The starting design is an antibody Fv set against a DUF5655 domain-containing protein from Bacillales. Its heavy chain sits mainly on a hydrophobic target loop, while its light chain lies along a helix near the target's N terminus. All structures and binding effects here are a prediction model's presumably reasonable guesses, not measurements.

Target: MNNLKEIFLKNNYNIKKETTKAVEFENIFVKQVVYLLPNQEISIVLNPKIVEGNEELETKSFKKYHSTALKQFPKKRNKGKQPINYGYSFKFQSDNELNTFLSNFNSRFCE

Starting design: VH: QVQLQQSGPRLVRPSQTLSLTCAISGDSVSRRGIIWNWIRQSPSRGLEWLGYTLVFRDVNNDYAVSVKSRITVNPDTSRNQFTLQLNSVTPEDTALYYCARSKTPYVFEYWGQGTLVTVSS VL: QSALTQPASVSGSPGQSITISCTGTSSVDISLDLVSWYQQHPDKAPKVLLYYVDKRPSGVSSRFSGSKSGNTASLTISGLQAEDQADYHCSSYDRSDGPVFGGGTKLTVL

The two are predicted to dock like this:
């Protein structure tokens, strides 16, 4: 967990909020929010507004993820329940893979 | 090469506003991916980061918790400079003030010459 | 109290190696992977020597090296020279408070 947080910090994300369910990171330049999940896998959650309509990201995503911890993300109904915050989860096999993804993801906004 | 030239008054009365300016040469205050910081140094607290400004599409700021209620840092693109305002100063704000450039919040690569500000009656 | 603890002073003779420590106090919010080191001569602004523990900016002598182990980061100066006499500050990032600096170490070259 702390090593993964360092990868975000080195990619110019600040920790905005940390709960037992997720760490909310915000890029200091573009203010884009990404969530890191506190599970055994390297899992992040991206904003639906970035992922939906982007074929590359939709294809790479693992699944939709619903949690009230995703305070900055839109809400959507999940199986007839009240709408709750959601995003798209992504999994990585290594710290280096996450770092490469974040570096490429951030570069989209420096054009 | 990047140079940071500071200016501002050296004596400020308690309860007044401390105002400092950092003029930039060899770079632009609005350059994307660059962070413009204020840091101060005193014998009692050593080096202390105060806050930053940056210009991407919008102006983004962040401030140290200890001064957040009293501080404002602003870019001035027309003059290629950035400013520090610290309100309601006390003698404990007496320090050597530096401006500094960074590319991340963690590494301060260029520093101004420093401005010693004394807060006293 | 600083979240990063440095010895107040260190001394060495020309040609020797010296090490300055920077120890995180009990906060879990401080990252030693983000440690940077600054050299400050009298009446001058700090100058970055190392960042991210052991990375040297262009123009910084390879006599300056860095490491970390456990809760302590270290700056090592090899081949000590008279002009190395200065104050040395470590810095890192507190996730609650932002950038933080150690109290500084005065290096005397004898």
């Amino acid at each position: 967990m702390n090593n993964l947080k360092e990868i975000f910090l080195k990619n110019n994300y600040n920790i905005k909020k940390e709960t037992t369910k997720a760490v909310e990171f915000e890029n200091i330049f573009v203010k884009q929010v990404v969530y890191l999940l506190p599970n055994q896998e390297i899992s992040i959650v991206l904003n639906p507004k970035i992922v939906e309509g982007n074929e590359e990201l939709e294809t790479k995503s693992f699944k939709k993820y619903h949690s009230t911890a995703l305070k900055q993300f839109p809400k959507k109904r999940n199986k007839g329940k009240q709408p709750i915050n959601y995003g798209y989860s992504f999994k990585f096999q290594s710290d280096n893979e996450l770092n490469t993804f974040l570096s490429n993801f951030n570069s989209r906004f420096c054009e | 090469q990047v140079q940071l030239q500071q200016s501002g008054p050296r004596l400020v009365r308690p309860s007044q506003t401390l105002s400092l300016t950092c003029a930039i040469s060899g770079d632009s205050v609005s350059r994307r991916g660059i962070i413009w910081n204020w840091i101060r140094q005193s014998p009692s607290r050593g080096l202390e980061w105060l806050g930053y400004t940056l210009v991407f599409r919008d102006v983004n700021n962040d401030y140290a918790v200890s001064v957040k209620s009293r501080i404002t840092v602003n870019p001035d693109t027309s003059r290629n400079q950035f400013t520090l305002q610290l309100n309601s100063v006390t003698p404990e704000d007496t320090a050597l003030y530096y401006c500094a450039r960074s590319k991340t919040p963690y590494v301060f690569e260029y520093w101004g010459q420093g401005t010693l500000v004394t807060v006293s009656s | 109290q600083s979240a990063l603890t440095q010895p107040a002073s260190v001394s060495g003779s020309p040609g020797q190696s010296i090490t300055i420590s920077c120890t995180g106090t009990s906060s879990v919010d401080i990252s030693l992977d983000l440690v940077s080191w600054y050299q400050q001569h009298p009446d001058k602004a700090p100058k970055v020597l190392l960042y991210y523990v052991d990375k040297r900016p262009s123009g910084v002598s390879s006599r300056f090296s860095g490491s970390k182990s456990g809760n302590t980061a270290s700056l090592t100066i090899s081949g000590l020279q008279a002009e190395d006499q200065a104050d040395y500050h470590c810095s890192s990032y507190d996730r609650s408070d932002g950038p933080v600096f150690g109290g500084g170490t005065k290096l005397t070259v004898l």

Binder residues carry H: or L: for the heavy or light chain, target residues have no prefix, and numbering is sequential along each chain.

On the loop, H:I35 and H:L54 rest against I28 and F29, H:F56 covers F29 and V30, and H:N60 hydrogen-bonds to the backbone. On the helix, H:Y106, L:L34 and L:Y52 gather around L9 and K10, while L:D33 lies near the similarly charged E6.

## Mutant 1

What happens with Y to M at position H:106, L to W at L:34 and Y to E at L:52?

Prediction: This is a far poorer predicted binder, with no reliable placement on the target. All three original side chains contact L9 or K10, so disrupting the fit around the helix is a plausible cause, though no single substitution can be blamed.

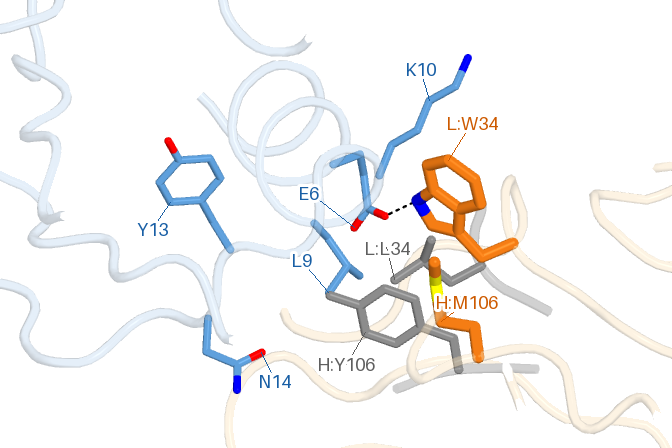
L to W at L:34 and Y to M at H:106 near L9 and K10, with old side chains gray, new ones orange and target residues blue. Each close-up shows one of several predicted models, with close polar atoms joined by dashes; only those that persist from model to model count as bonds in the text.

## Mutant 2

How does L to Y at position H:54 fare?

Prediction: It is expected to hurt badly. Leucine fits against I28 and F29, whereas tyrosine leaves the binding arrangement uncertain. Its larger, polar-tipped ring may not fit this hydrophobic spot.

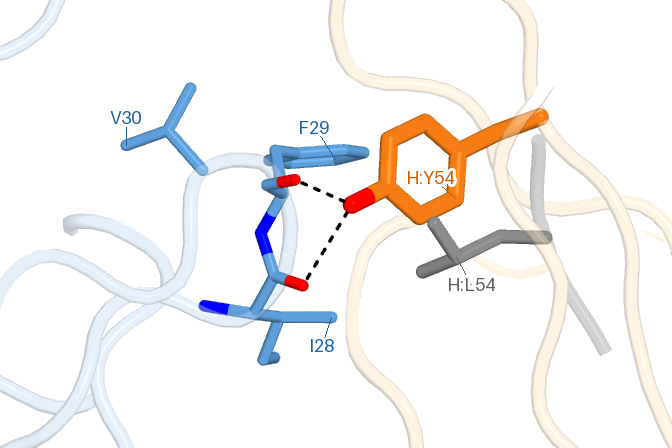
L to Y at H:54, beside I28, F29 and V30.

## Mutant 3

What does V to I at position H:55 do?

Prediction: The mutant is predicted to bind more tightly and becomes the incumbent, the design on which further substitutions are made. Neither side chain touches the target steadily, so the effect is probably indirect. Nearby, H:F56 moves from F109 and C110 to E111, and H:R57 gains contact with E111 and a hydrogen bond to the C110 backbone. H:R32 loses its bond to the E111 backbone.

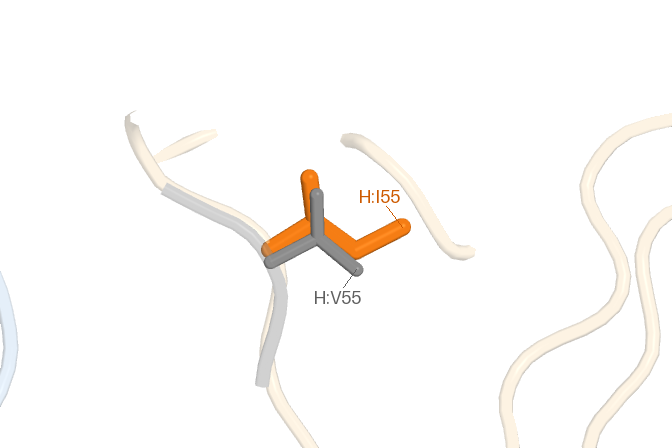
V to I at H:55, with no target residue close enough to draw.

## Mutant 4

What follows from D to G at position L:33?

Prediction: The substitution is predicted to be harmless but no gain, and the incumbent stays. Glycine removes a negative charge beside E6, but L:S31 shifts its hydrogen bond from E6 to N2, and H:L54 loses I28. Reduced repulsion and lost packing may cancel out.

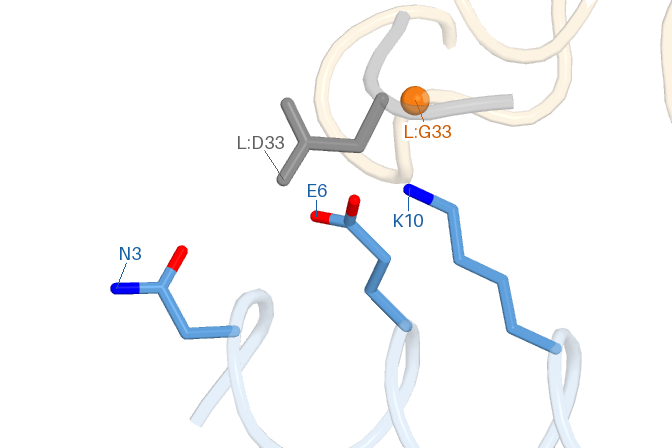
D to G at L:33, near N3, E6 and K10.

## Mutant 5

What about N to S at position H:60, D to H at L:33 and Y to L at L:93?

Prediction: The calculation strongly disfavors this set. H:N60 hydrogen-bonds to the backbone of I28 and F29, while the shorter serine bonds to K31 instead. The new light-chain residues still touch E6 and L9. The lost backbone bonds are a reasonable suspect, but their effect is not isolated.

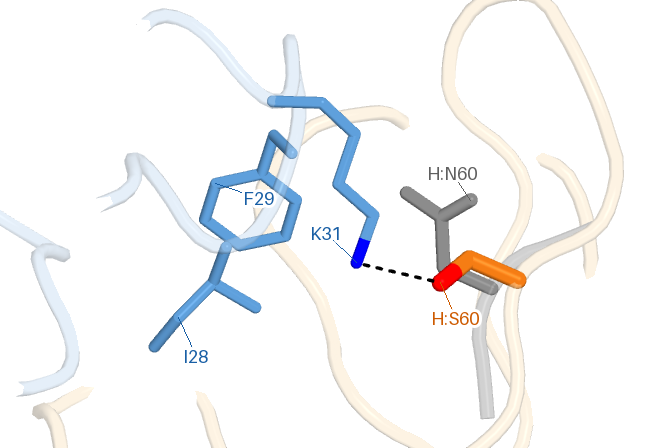
N to S at H:60, beside I28, F29 and K31.

## Mutant 6

How do G to F at position H:33, P to A at H:105 and G to L at L:98 act together?

Prediction: The mutant is predicted to bind much more weakly. Phenylalanine reaches F29 and C110, where glycine only grazed F29, but H:F56 loses E111 and H:R57 loses C110 and E111. Alanine gives up proline's contact with I28, and L:98 has no steady contact either way. The added ring may displace useful neighbors, or the loops may need their flexible glycines.

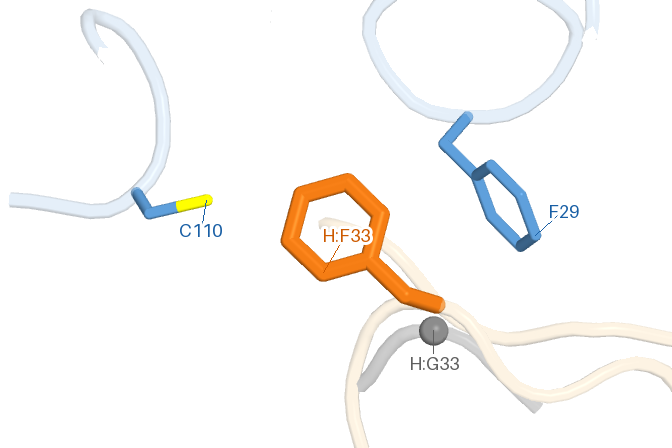
G to F at H:33, beside F29 and C110.

## Mutant 7

What is the effect of N to E at position H:60?

Prediction: It is predicted to be very harmful. Glutamate still lies against K31, but the hydrogen bonds to the I28 and F29 backbone disappear. Asparagine's amide can both donate and accept hydrogen bonds, whereas a carboxylate only accepts. The nearby positive lysine apparently cannot compensate.

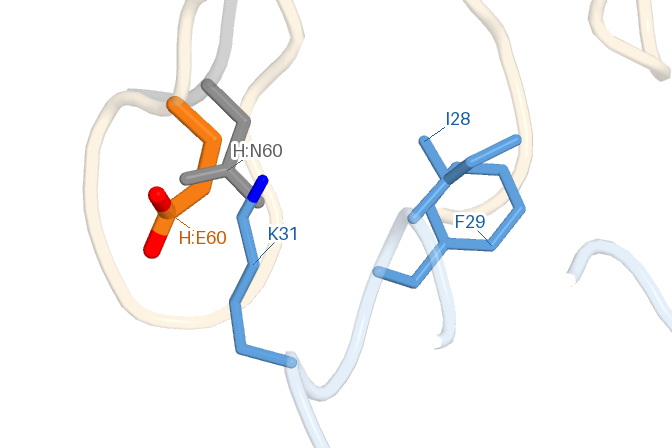
N to E at H:60, beside I28, F29 and K31.

## Mutant 8

How does Y to F at position H:106 compare?

Prediction: It gives a poorer predicted binder. In the incumbent, tyrosine only brushes N14, while phenylalanine settles against L9. Elsewhere, H:F56 trades E111 for C110 and H:R57 loses both, which may outweigh the new hydrophobic contact.

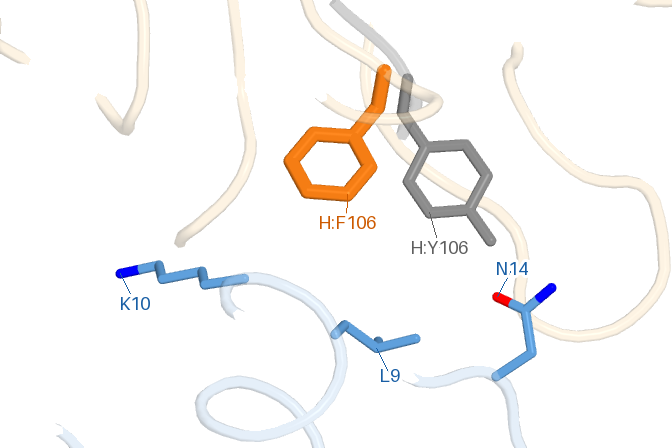
Y to F at H:106, near L9, K10 and N14.

## Mutant 9

What comes of S to R at position L:31 with D to T at L:33?

Prediction: The pair is expected to hurt greatly. Serine's hydrogen bond to E6 goes, arginine finds no lasting partner, and threonine scarcely reaches E6. H:N60 also loses its bond to I28. A complementary charge seems of little use unless the side chain is placed to pair with it.

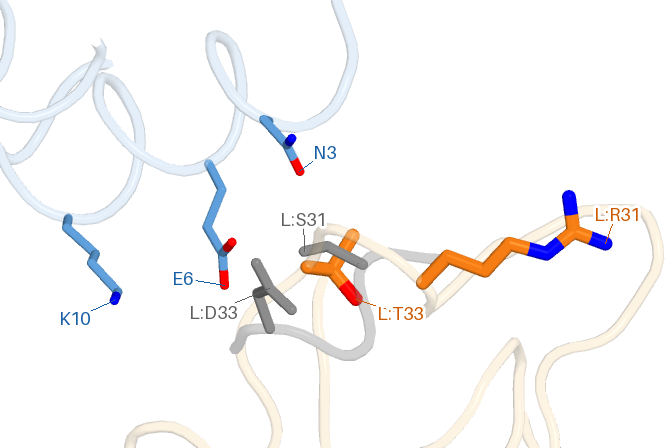
S to R at L:31 and D to T at L:33, near N3, E6 and K10.

## Mutant 10

What happens with I to N at position H:35 and D to E at L:33?

Prediction: Binding is predicted to be far weaker, and no dependable complex emerges. Asparagine puts a polar group where isoleucine met I28 and F29, while glutamate keeps the negative charge that lay near E6. Either could contribute.

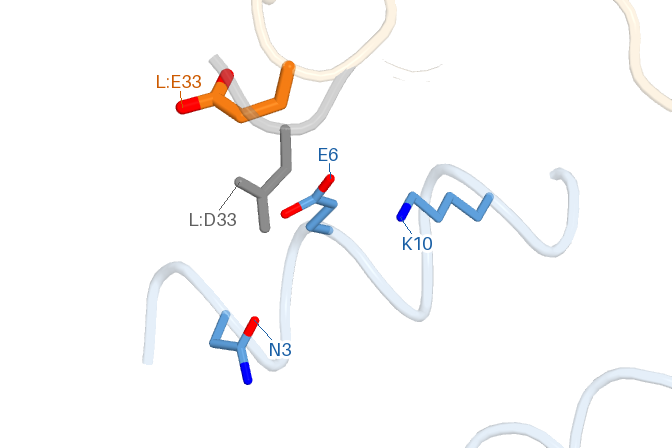
D to E at L:33, near N3, E6 and K10.

## Mutant 11

What about P to A at position H:105, Y to F at H:106 and D to G at L:33?

Prediction: The calculation favors this combination, and it becomes the incumbent. Alanine leaves I28 and only skims N12, phenylalanine has no steady contact, and glycine removes the charge near E6. L:S31 and L:L32 engage N2. Alone, the glycine was neutral and the phenylalanine disfavored, so the benefit may come from alanine or from the combination. The contacts do not settle which.

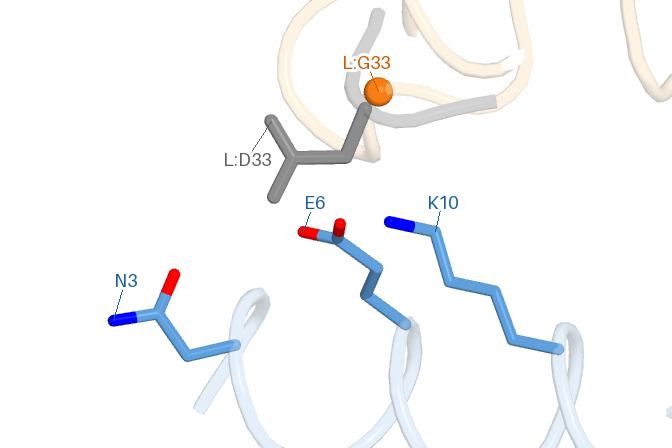
D to G at L:33, with N3, E6 and K10.

## Mutant 12

How does F to Y at position H:106 fare alongside G to N at L:98?

Prediction: The result is a much poorer predicted binder that cannot be placed with confidence. Neither replaced residue contacts the target steadily in the incumbent, so contacts offer no explanation. Glycine may allow a loop shape that asparagine disturbs.

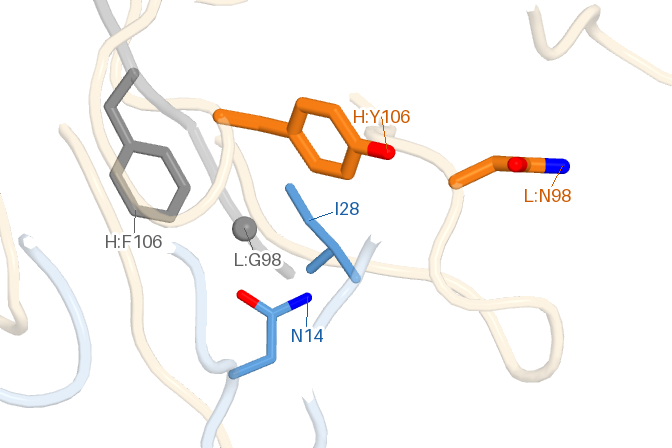
F to Y at H:106 and G to N at L:98, with N14 and I28.

## Mutant 13

What does A to P at position H:105 do together with G to N at L:98?

Prediction: This pair is strongly disfavored by the calculation. Proline regains I28 and L:98 still has no steady partner, but the binder shifts. H:R32 loses a salt bridge to E111, H:F56 leaves E111, and H:R57 loses its bond to C110. Suspicion falls on the asparagine shared with mutant 12, although it is not tested alone.

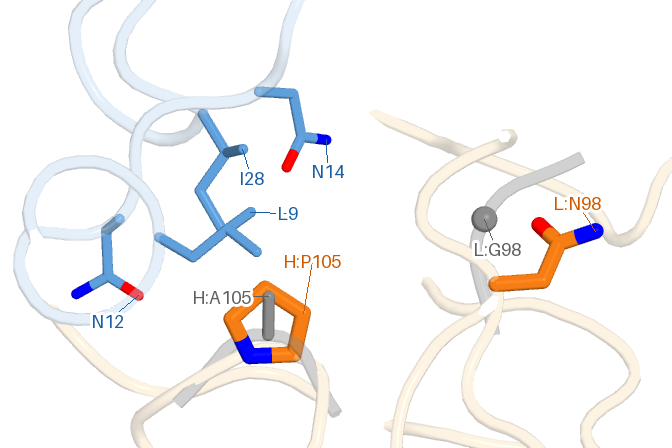
A to P at H:105 and G to N at L:98, with L9, N12, N14 and I28.

## Mutant 14

What follows from G to R at position H:33 and N to S at H:60?

Prediction: Predicted binding is about unchanged, and the incumbent stays. Serine again swaps the backbone bonds at I28 and F29 for a bond to K31, while arginine lies against F29, which glycine hardly reached. That added packing may offset the loss.

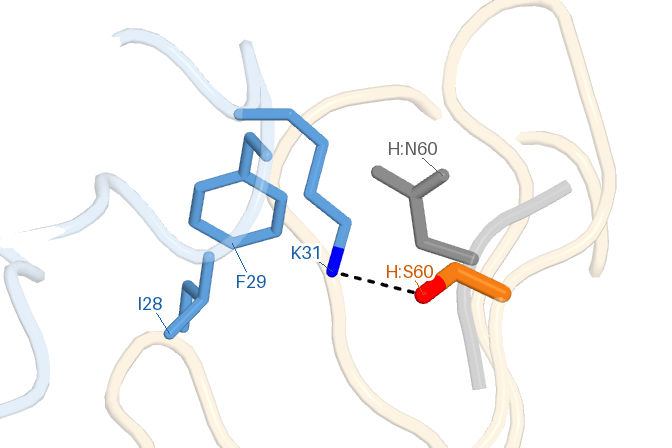
N to S at H:60, with I28, F29 and K31.

## Mutant 15

What is the effect of A to P at position H:105 with D to A at L:94?

Prediction: The pair is expected to help, and both substitutions are kept. Proline now rests on K10 and N12, where alanine only skimmed N12. Position L:94 makes no steady contact before or after, but L:D29 and L:S31 engage M1 as contacts with N2 fade. Removing the aspartate may let the light-chain loops resettle, though the credit cannot be divided. Proline's success here adds to the case against L:N98 in mutant 13.

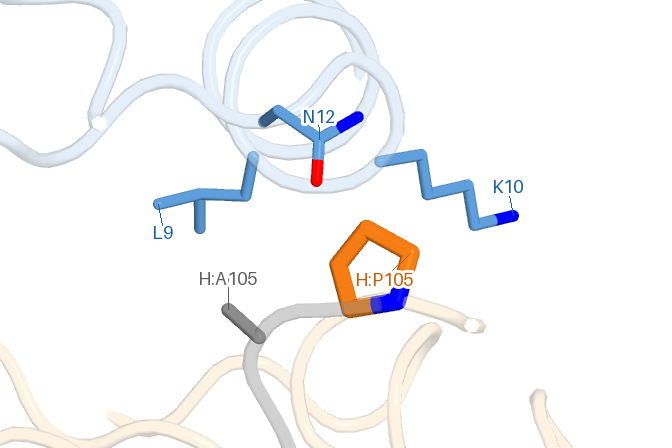
A to P at H:105, near L9, K10 and N12.

## What the predictions favor

Mutant 15 is the best design overall, predicted to bind far more tightly than the start, with a confidently modelled interface. It carries V to I at H:55, Y to F at H:106, D to G at L:33 and D to A at L:94.

Final design: VH: QVQLQQSGPRLVRPSQTLSLTCAISGDSVSRRGIIWNWIRQSPSRGLEWLGYTLIFRDVNNDYAVSVKSRITVNPDTSRNQFTLQLNSVTPEDTALYYCARSKTPFVFEYWGQGTLVTVSS VL: QSALTQPASVSGSPGQSITISCTGTSSVDISLGLVSWYQQHPDKAPKVLLYYVDKRPSGVSSRFSGSKSGNTASLTISGLQAEDQADYHCSSYARSDGPVFGGGTKLTVL

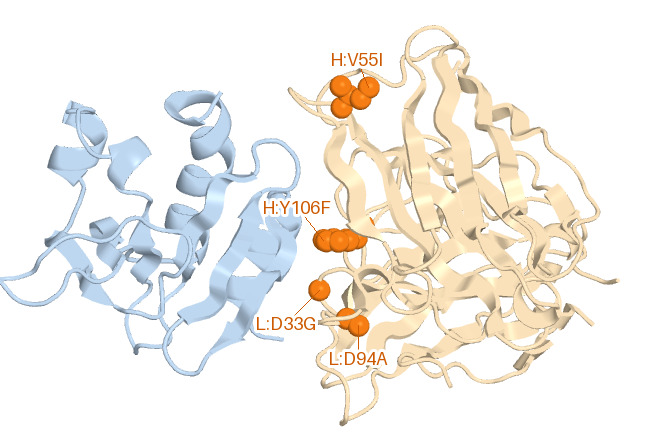
The whole final complex, with the target pale blue, the binder pale orange and side chains that differ from the start as orange spheres.

The predictions favor hydrophobic cover for the loop from I28 to V30, supplied by aliphatic H:I35 and H:L54 and aromatic H:F56. An amide at H:60 holds that loop's backbone, and serine is tolerated there only alongside arginine at H:33.

On the helix, they favor nonpolar or aromatic side chains around L9 and K10: L:L34, L:Y52, L:Y93, H:P105 and, in this combination, H:F106. Small, uncharged residues suit E6, which hydrogen-bonds to L:S31 and the backbone of L:G33. At the edges, H:R32 pairs with E111, L:R95 pairs with E18, and L:D29 bonds to the M1 backbone.

The predictions argue against tyrosine at H:54 and glutamate at H:60. Less certainly, because these substitutions came in groups, they disfavor a polar residue at H:35, added bulk at L:31 or L:34, and replacing L:G98. Positions with no steady contact can still matter, so each substitution is best judged in the design that will carry it.